# Shaping an antibody Fv against the DRBM domain of ribonuclease 3

Our target is the DRBM domain of ribonuclease 3 from Albidiferax ferrireducens: DPKTELQEWLQGRKMNLPLYRVVATLGAAHKQTFDVECEIVELNFLERGIGGSRRAGEQAAAAAMLQTLKA

The starting Fv, with heavy chain (HC) and light chain (LC) each numbered sequentially: VH: EVQLVESGGGLVKPGGSLRLSCAASGFTFSNYHMHWVRQTPEKRLEWVATILAVLDITYFPDSVKGRFTISRDNAKNSLYLQMNSLRAEDTAVYYCARGPPRGVRRLYNNMDVWGQGTTVTVSS VL: DIVMTQTPLSLSVTPGQPASISCKSSQRIKQTLGKSRLNWYLQKPGQSPQLLIYYASNRASGVPDRFSGSGSGTDFTLKISRVEAEDVGVYYCMQYRGTKYTFGGGTKVEIK

Co-folded model of the target and the binder:
Amino acid sequence: DPKTELQEWLQGRKMNLPLYRVVATLGAAHKQTFDVECEIVELNFLERGIGGSRRAGEQAAAAAMLQTLKA
Amino acid sequence: EVQLVESGGGLVKPGGSLRLSCAASGFTFSNYHMHWVRQTPEKRLEWVATILAVLDITYFPDSVKGRFTISRDNAKNSLYLQMNSLRAEDTAVYYCARGPPRGVRRLYNNMDVWGQGTTVTVSS
Amino acid sequence: DIVMTQTPLSLSVTPGQPASISCKSSQRIKQTLGKSRLNWYLQKPGQSPQLLIYYASNRASGVPDRFSGSGSGTDFTLKISRVEAEDVGVYYCMQYRGTKYTFGGGTKVEIK
């Protein structure tokens, strides 16, 4: 679970939790996609993810952030 | 006045090592992420290292990963690049460059201040 | 890996005339707060690179308004509305993806 893994990575380093924000919703009302930002302010990192729900978008954004952090 | 001054360049044989320094002044060094960028004889710019202001987290491109290390000494306002196993293709002018200040949520400059550079020549 | 391609490689401009430099990326450029993570730098002869434009279109402090940046996605342009002698040098675009930074190959601008 990318959100949980990211939270644990930050907490293990005594850092603030990520900020998640929906920046766009796309598509028809009953078939929307969510464009979500994940931000770690202390590091100046911001990543985006898309999902069929807000939570799925947050998970995608967190996964992208973990990829950036582990590079 | 914000200033970065590199030193430590020179001529070294392939396989050798060299340590570059960058002295910072005119800003709160400990608050800023910092970079090393090199310019090849062909005038290409290549990023070679980043160190974050938070936990001294570091990043490198594959071309130098495992051979170069970056460090900082906030008490001395100094940035360092340790270069090992040098190759001819590492020949370049090496610049230190200032990154954004830590913890800024708004739009920010990146690599907005550069030093004058120090020349590294790797040749037999 | 992302590739940044600049065109033209060199540009010879009559003083007072406009100049336009293209920077194209092999992948969409990432954004912060809706702004592309693409900067432009000028390296004047004998000097270090200096920041001109950040986030594709924002002029850095002290940069004359004859410089403008535009573009999104994969295509970005730097324009100089009227080239002056002090604008001579090599122009570089740069993109960043959090932990990775890639420069374009450079465009040399000179006065004819």

Every structure and effect on binding I describe is a computed best guess, and none is measured.

## LC Arg97 to Tyr and LC Gly98 to Ala

Our first design carries LC Arg97 to Tyr and LC Gly98 to Ala; predicted affinity decreases relative to the starting Fv, which remains the reference, our best design so far.

Both positions sit in CDR-L3, where Arg97 has no stable partner and Gly98 only grazes the target's Phe45 and Thr68. The replacements remove a charge and restrict a flexible backbone, but the design cannot be placed reliably on the target, so I have no new contacts to explain the loss.

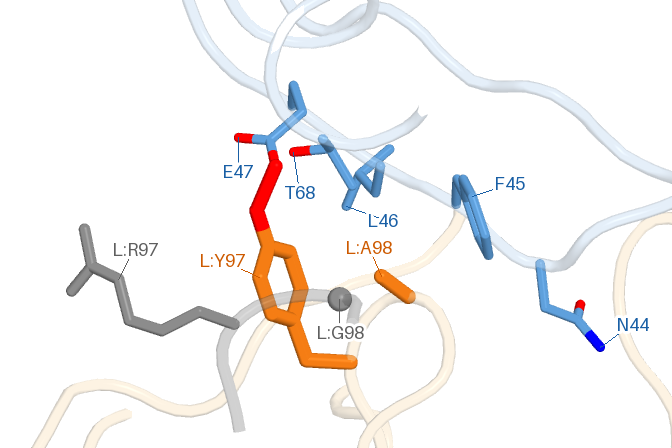
LC Gly98 to Ala and LC Arg97 to Tyr near target Phe45, Glu47 and Thr68, with old side chains gray, new ones orange and target residues blue. The close-ups each come from a single predicted structure, whose polar contacts are dashed; the text follows the consensus of the predictions, so the two can differ.

## HC Tyr59 to His and HC Tyr108 to His

Computed for HC Tyr59 to His with HC Tyr108 to His: weaker binding to the target.

In the reference, Tyr59 of CDR-H2 rests against target Phe45 and Ala71, while Tyr108 of CDR-H3 lies on target Asn44 and hydrogen-bonds to its backbone. Histidine is shorter and more polar, so it may fill these spaces poorly, though the new binding geometry is uncertain. Both tyrosines stay.

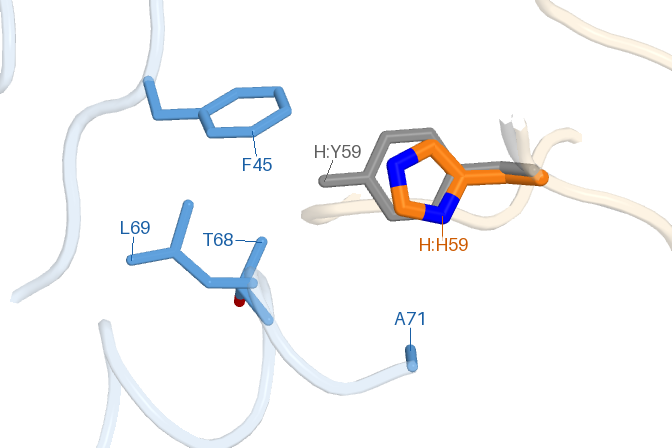
HC Tyr59 to His, laid onto the reference pose, beside target Phe45, Leu69 and Ala71.

## HC Arg105 to Tyr and LC Arg37 to Lys

If I had to sum up the prediction for HC Arg105 to Tyr with LC Arg37 to Lys in a word, it'd be worse.

Arg105 in CDR-H3 lies across target Leu19 and Val41 and forms a salt bridge with Glu39, which tyrosine cannot do. Arg37 in CDR-L1 hydrogen-bonds to the target backbone at Leu46, which the shorter lysine may struggle to reach. No trustworthy complex emerges to check either idea, and the reference stands.

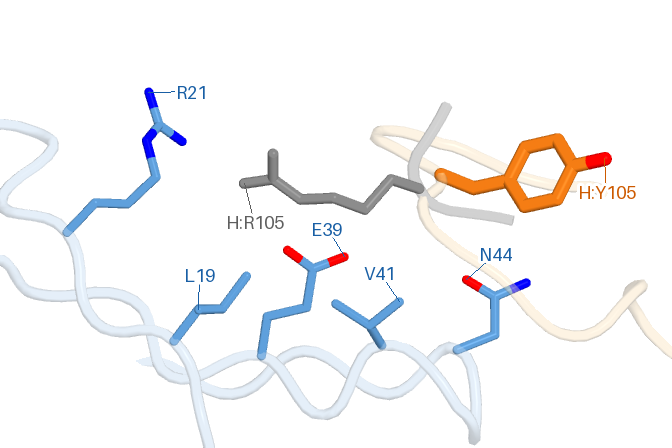
HC Arg105 to Tyr near target Leu19, Glu39 and Val41.

## HC Leu52 to Tyr and LC Thr32 to Pro

Introducing HC Leu52 to Tyr and LC Thr32 to Pro lowers the binder's predicted affinity.

Leu52 in CDR-H2 meets a hydrophobic patch formed by target Leu43 and Phe45, and Thr32 in CDR-L1 just brushes target Leu46. A rigid ring might crowd the patch, or proline might distort its loop, but the modelled placement is too uncertain to say. Neither replacement is kept.

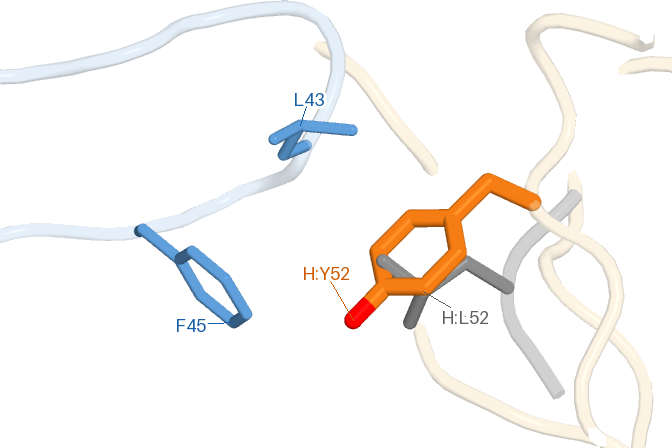
HC Leu52 to Tyr beside target Leu43 and Phe45.

## HC Arg105 to Trp and LC Thr99 to Tyr

HC Arg105 to Trp with LC Thr99 to Tyr seems, in the prediction, to diminish affinity.

Tryptophan has no charge to offer target Glu39, and tyrosine adds bulk where Thr99 of CDR-L3 already touches target Phae45 and Thr68. Either could be costly, although there is no dependable structure to inspect. We continue from the starting Fv.

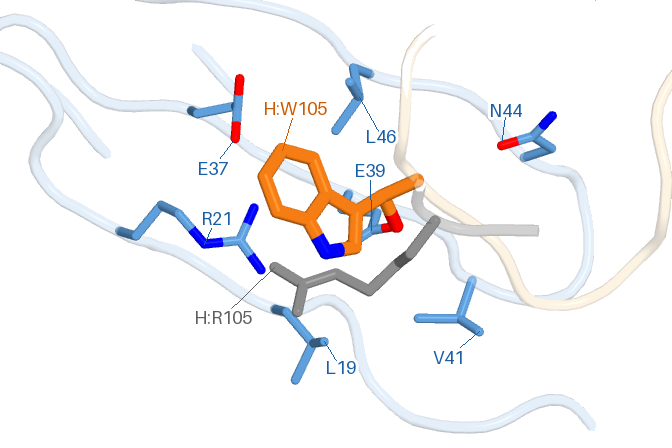
HC Arg105 to Trp among target Leu19, Arg21, Glu39 and Val41.

## HC Leu52 to Met and HC Leu55 to Ala

This design carries HC Leu52 to Met and HC Leu55 to Ala; predicted affinity increases greatly, and it becomes the reference.

Both CDR-H2 positions keep their target partners: Leu43 and Phe45 for Met52, and Arg13 for Ala55. The differences appear nearby, as HC Ile57 reaches target Leu43 and HC Tyr59 trades target Phe45 for Leu69. My reading is that a flexible methionine and a smaller alanine let the loop settle more snugly, but I cannot divide the credit.

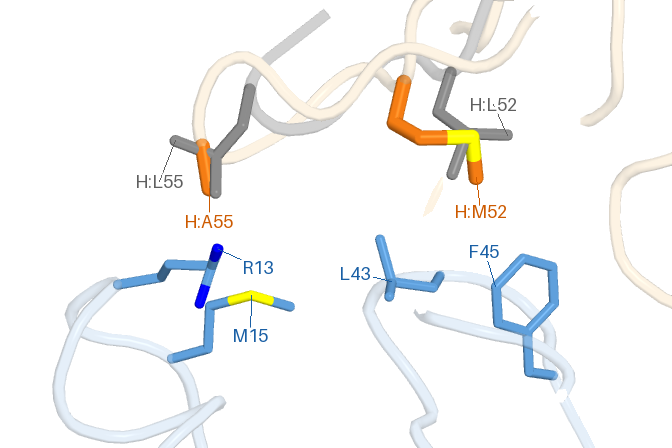
HC Leu52 to Met and HC Leu55 to Ala with target Arg13, Met15, Leu43 and Phe45.

## HC Ile57 to Leu and HC Asn110 to Ser

Computed for HC Ile57 to Leu with HC Asn110 to Ser: essentially unaltered binding.

Leucine covers target Trp9 and Leu43 just as isoleucine does, which suggests that this surface accepts either aliphatic shape. At position 110 in CDR-H3, neither side chain steadily engages the target. The reference is unchanged.

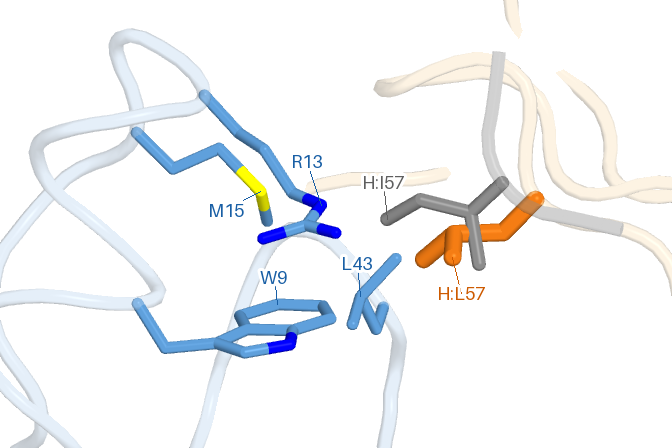
HC Ile57 to Leu near target Trp9 and Leu43.

## HC Gly103 to Ser and HC Arg105 to Tyr

In a word, the predicted result of HC Gly103 to Ser with HC Arg105 to Tyr is worse.

Gly103 in CDR-H3 forms a backbone-to-backbone hydrogen bond with target Val41, whereas serine merely skims Glu42. Tyr105 lies against target Leu19 and Val41 but gives up the Glu39 salt bridge. Hydrogen bonds from HC His33 and the HC Val104 backbone to target Asn44 also disappear. Hydrophobic contact apparently cannot make up for these polar losses, and we keep the reference.

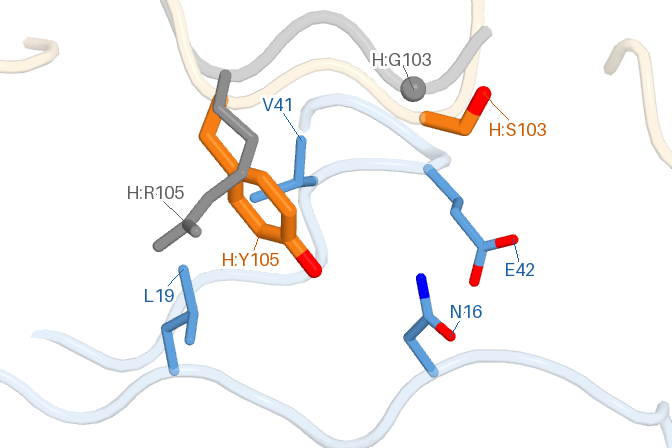
HC Arg105 to Tyr and HC Gly103 to Ser near target Leu19, Val41 and Glu42, with the old binder laid onto the new pose.

## HC His33 to Asn and HC Ile57 to Gln

Introducing HC His33 to Asn and HC Ile57 to Gln sharply lowers predicted affinity.

In the reference, His33 of CDR-H1 both touches target Leu43 and hydrogen-bonds to Asn44. Asparagine may be too small to do both, while glutamine brings a polar amide to the position facing hydrophobic target Trp9 and Leu43. This is inference, since the design finds no convincing placement. Both replacements are dropped.

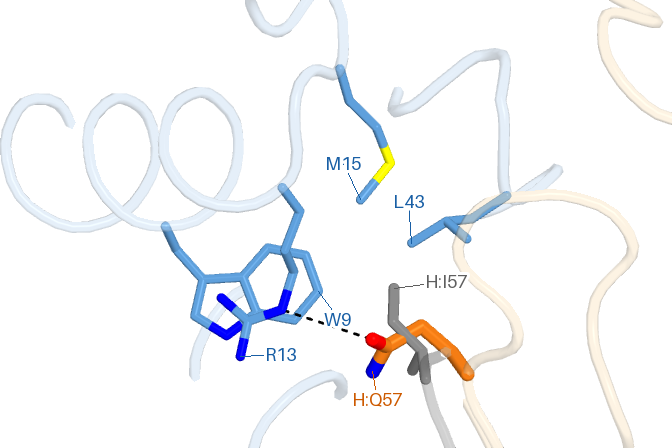
HC Ile57 to Gln with target Trp9, Arg13, Met15 and Leu43.

## HC His33 to Trp and LC Arg37 to Asn

HC His33 to Trp with LC Arg37 to Asn seems to diminish computed affinity severely.

Tryptophan may be too large for the space beside target Leu43 and Asn44. Meanwhile, LC Arg37 in this reference bonds to the target's Leu46 backbone and pairs with Glu47, and asparagine lacks both its reach and its charge. The new complex is too doubtful to read, and the reference holds.

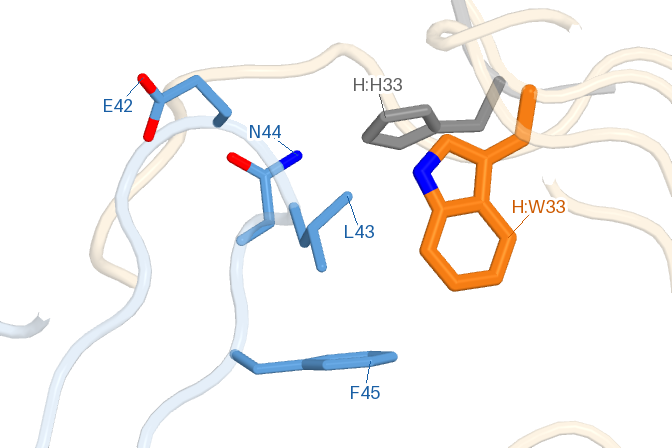
HC His33 to Trp beside target Glu42, Leu43, Asn44 and Phe45.

## HC Arg105 to Leu and LC Lys30 to Ser

Here the binder carries HC Arg105 to Leu and LC Lys30 to Ser; predicted affinity falls far below that of the reference.

Leu105 still touches target Val41, but the salt bridge to Glu39 is gone. In CDR-L1, serine likewise forfeits the bridge from Lys30 to target Glu47. HC Val54 also slips off target Leu43. Removing positive partners from these acidic strand residues plausibly explains the drop, and neither replacement goes forward.

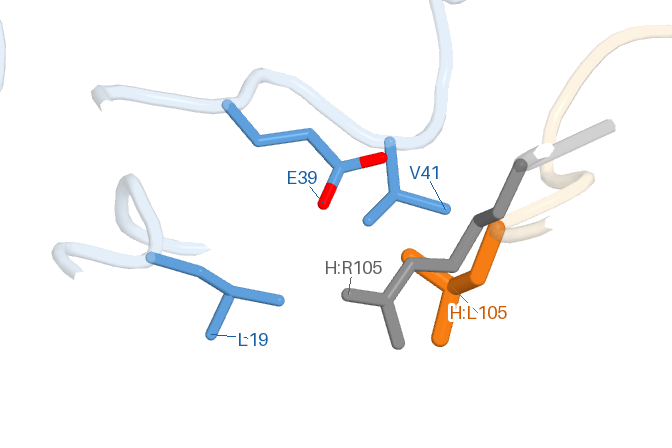
HC Arg105 to Leu with target Leu19, Glu39 and Val41.

## HC Ala55 to Arg and HC Arg105 to Glu

Computed for HC Ala55 to Arg with HC Arg105 to Glu: weaker binding.

Where Ala55 rests on target Arg13, arginine hydrogen-bonds to that residue's backbone. Glu105, however, makes no lasting contact, presumably because target Glu39 now repels it. HC Val54 loses target Leu43, and the HC Val104 backbone loses its bond to target Asn44. We stay with the reference.

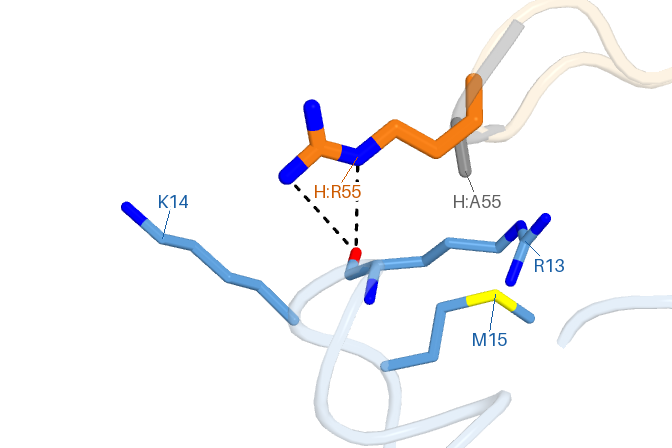
HC Ala55 to Arg beside target Arg13, Lys14 and Met15.

## HC Tyr59 to Leu and HC Val104 to Thr

If I had to sum up the prediction for HC Tyr59 to Leu with HC Val104 to Thr, it'd be much worse.

Tyr59 leans on target Leu69 and hydrogen-bonds to its backbone; leucine, shorter and without a hydroxyl, does neither. Thr104 only grazes target Glu39, Val41 and Asn44, lacking the backbone bond that Val104 makes to Asn44. HC Val54 again leaves target Leu43. Either replacement could be responsible, and both are discarded.

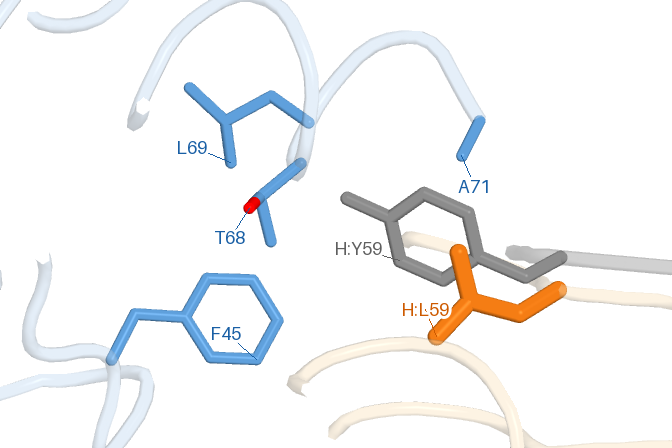
HC Tyr59 to Leu near target Phe45, Thr68, Leu69 and Ala71.

## LC Lys35 to Arg and LC Gly98 to Ala

Introducing LC Lys35 to Arg and LC Gly98 to Ala raises predicted affinity, and both enter the reference.

Position 35 in CDR-L1 has no stable target partner before or after. Alanine at 98 turns a glancing approach to target Phe45 into real packing, and HC Tyr59 regains that ring too, although LC Arg37 loses its bond to the target's Leu46 backbone. Better coverage of Phe45 is the likely benefit. The same alanine appears in our first design, so the loss there may reflect LC Arg97 to Tyr or the different HC background.

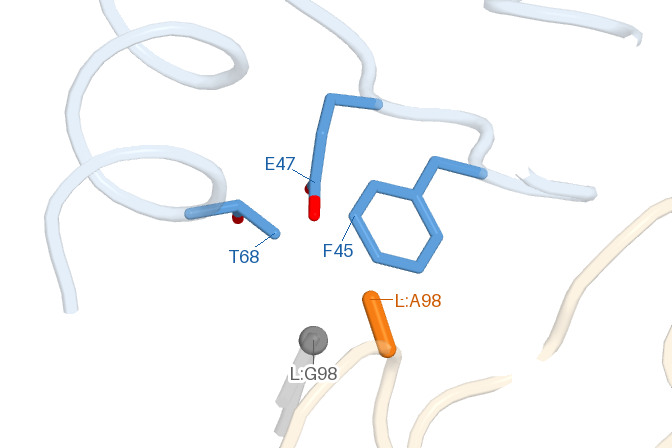
LC Gly98 to Ala with target Phe45, Glu47 and Thr68.

## HC Ala55 to Gln and LC Ala98 to Trp

HC Ala55 to Gln with LC Ala98 to Trp seems to diminish modelled affinity greatly.

Locally, the tryptophan looks attractive: it spreads beyond target Phe45 to Asn44, Leu46 and Thr68, and bonds to the Leu46 backbone. But Gln55 loses target Arg13, which HC Ile57 picks up, and target Asn44 loses both its contact with HC Pro100 and its bond to the HC Leu107 backbone. Perhaps the large ring gains its contacts at the expense of CDR-H3. Both alanines stay.

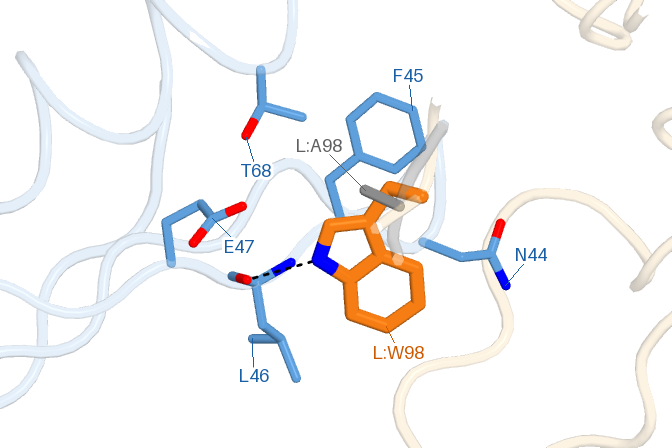
LC Ala98 to Trp among target Asn44, Phe45, Leu46 and Thr68.

## HC Arg106 to Tyr and LC Thr99 to Ile

This design carries HC Arg106 to Tyr and LC Thr99 to Ile; predicted affinity increases, making it the reference.

Arg106 in CDR-H3 pairs with target Glu37 but sits close to the positive Arg21. Neutral tyrosine hydrogen-bonds to both, keeps the backbone bond to target Glu39 and also lies against that residue. Ile99 extends contact from target Phe45 to Thr68 and Ala71. Relieved repulsion and broader hydrophobic contact may both help.

Elsewhere, the backbones of HC Gly103 and LC Gln31 gain bonds to target Asn44 and Arg48 respectively, while LC Lys30 loses target Glu47 and LC Ala98 loses target Phe45.

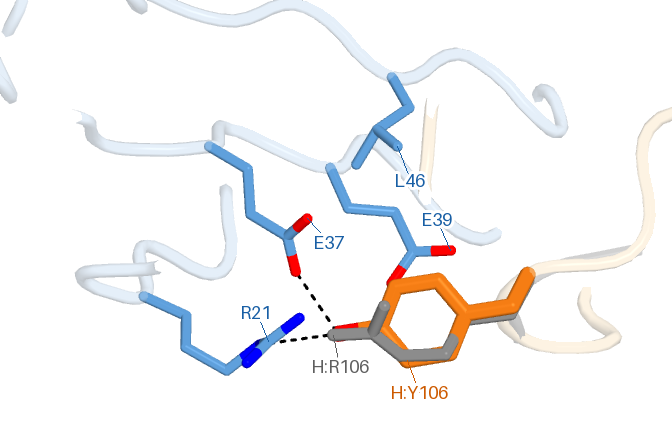
HC Arg106 to Tyr with target Arg21, Glu37 and Glu39.

## HC Ala55 to Thr and LC Leu33 to Tyr

Computed for HC Ala55 to Thr with LC Leu33 to Tyr: much weaker binding.

Ala55 sits against target Arg13, and Leu33 in CDR-L1 lies at the fringe of target Arg21 and Glu37. Both replacements add bulk where there may be little room, but without a reliable complex the cause remains open. Neither is retained.

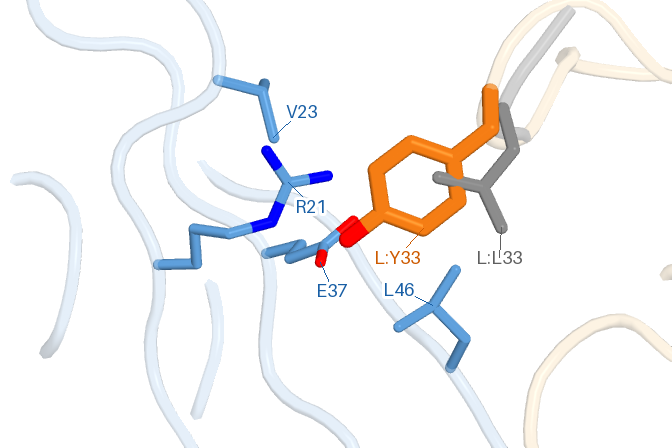
LC Leu33 to Tyr, laid onto the reference pose, near target Arg21, Val23, Glu37 and Leu46.

## HC Arg102 to Tyr and LC Ile99 to Val

Summed up briefly, the prediction for HC Arg102 to Tyr with LC Ile99 to Val is far worse.

Arg102 in CDR-H3 only brushes target Val41, Glu42 and Asn44, whereas tyrosine settles on Glu42. The shorter Val99 keeps target Phase45's position in its contacts along with Thr68, but no longer reaches Ala71. HC His33 and HC Val54 also both let go of target Leu43, so I suspect a wider shift across the interface. The reference stands.

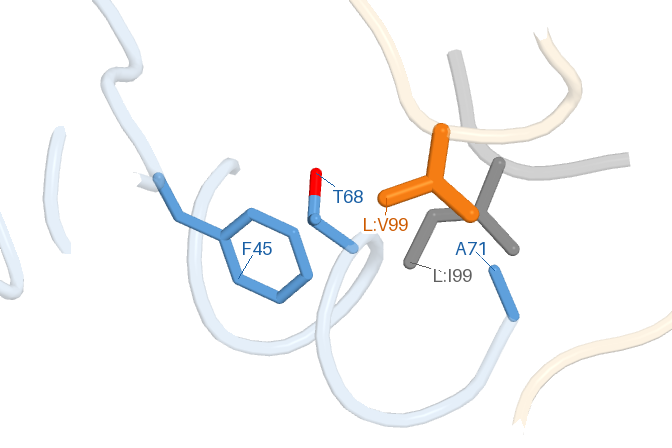
LC Ile99 to Val beside target Phe45, Thr68 and Ala71.

## The replacements carried forward

The best design overall combines HC Leu52 to Met, HC Leu55 to Ala, HC Arg106 to Tyr, LC Lys35 to Arg, LC Gly98 to Ala and LC Thr99 to Ile. It is predicted to bind far better than the starting Fv.

Its sequence is: VH: EVQLVESGGGLVKPGGSLRLSCAASGFTFSNYHMHWVRQTPEKRLEWVATIMAVADITYFPDSVKGRFTISRDNAKNSLYLQMNSLRAEDTAVYYCARGPPRGVRYLYNNMDVWGQGTTVTVSS VL: DIVMTQTPLSLSVTPGQPASISCKSSQRIKQTLGRSRLNWYLQKPGQSPQLLIYYASNRASGVPDRFSGSGSGTDFTLKISRVEAEDVGVYYCMQYRAIKYTFGGGTKVEIK

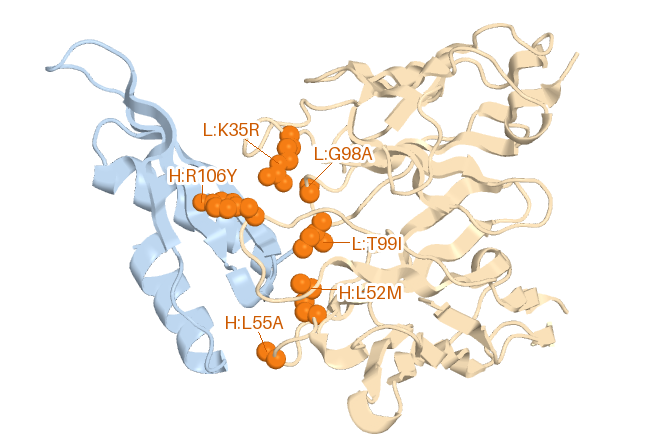
The whole final complex, with the target pale blue, the binder pale orange and side chains that differ from the start as orange spheres.

## What this target wants from a binder

Because the replacements come in pairs, the preferences I draw for single positions are inferences.

At the centre, the predictions favor hydrogen bonds around target Asn44, supplied by HC His33 and the CDR-H3 backbone, with HC Pro100 and HC Tyr108 packed alongside. Next to these, they favor moderately sized hydrophobic side chains: HC Met52 on target Leu43 and Phe45, isoleucine or leucine at HC 57 on target Trp9 and Leu43, and LC Ile99 across target Phe45, Thr68 and Ala71. Tyrosine suits HC 59, where it both packs and bonds to the target's Leu69 backbone.

Charge preferences are local. The predictions favor HC Arg105 opposite target Glu39, since every design replacing it fares worse, and a positive partner for target Glu47, supplied in the best design by LC Arg97. Where target Arg21 and Glu37 sit together, they favor a neutral hydrogen-bonding residue, HC Tyr106.

Finally, they favor small alanines at HC 55 and LC 98. They weigh against bulky rings at HC 33, HC 52 and LC 98, a polar side chain at HC 57, and new contacts that come at the cost of the hold on target Leu43 and Asn44.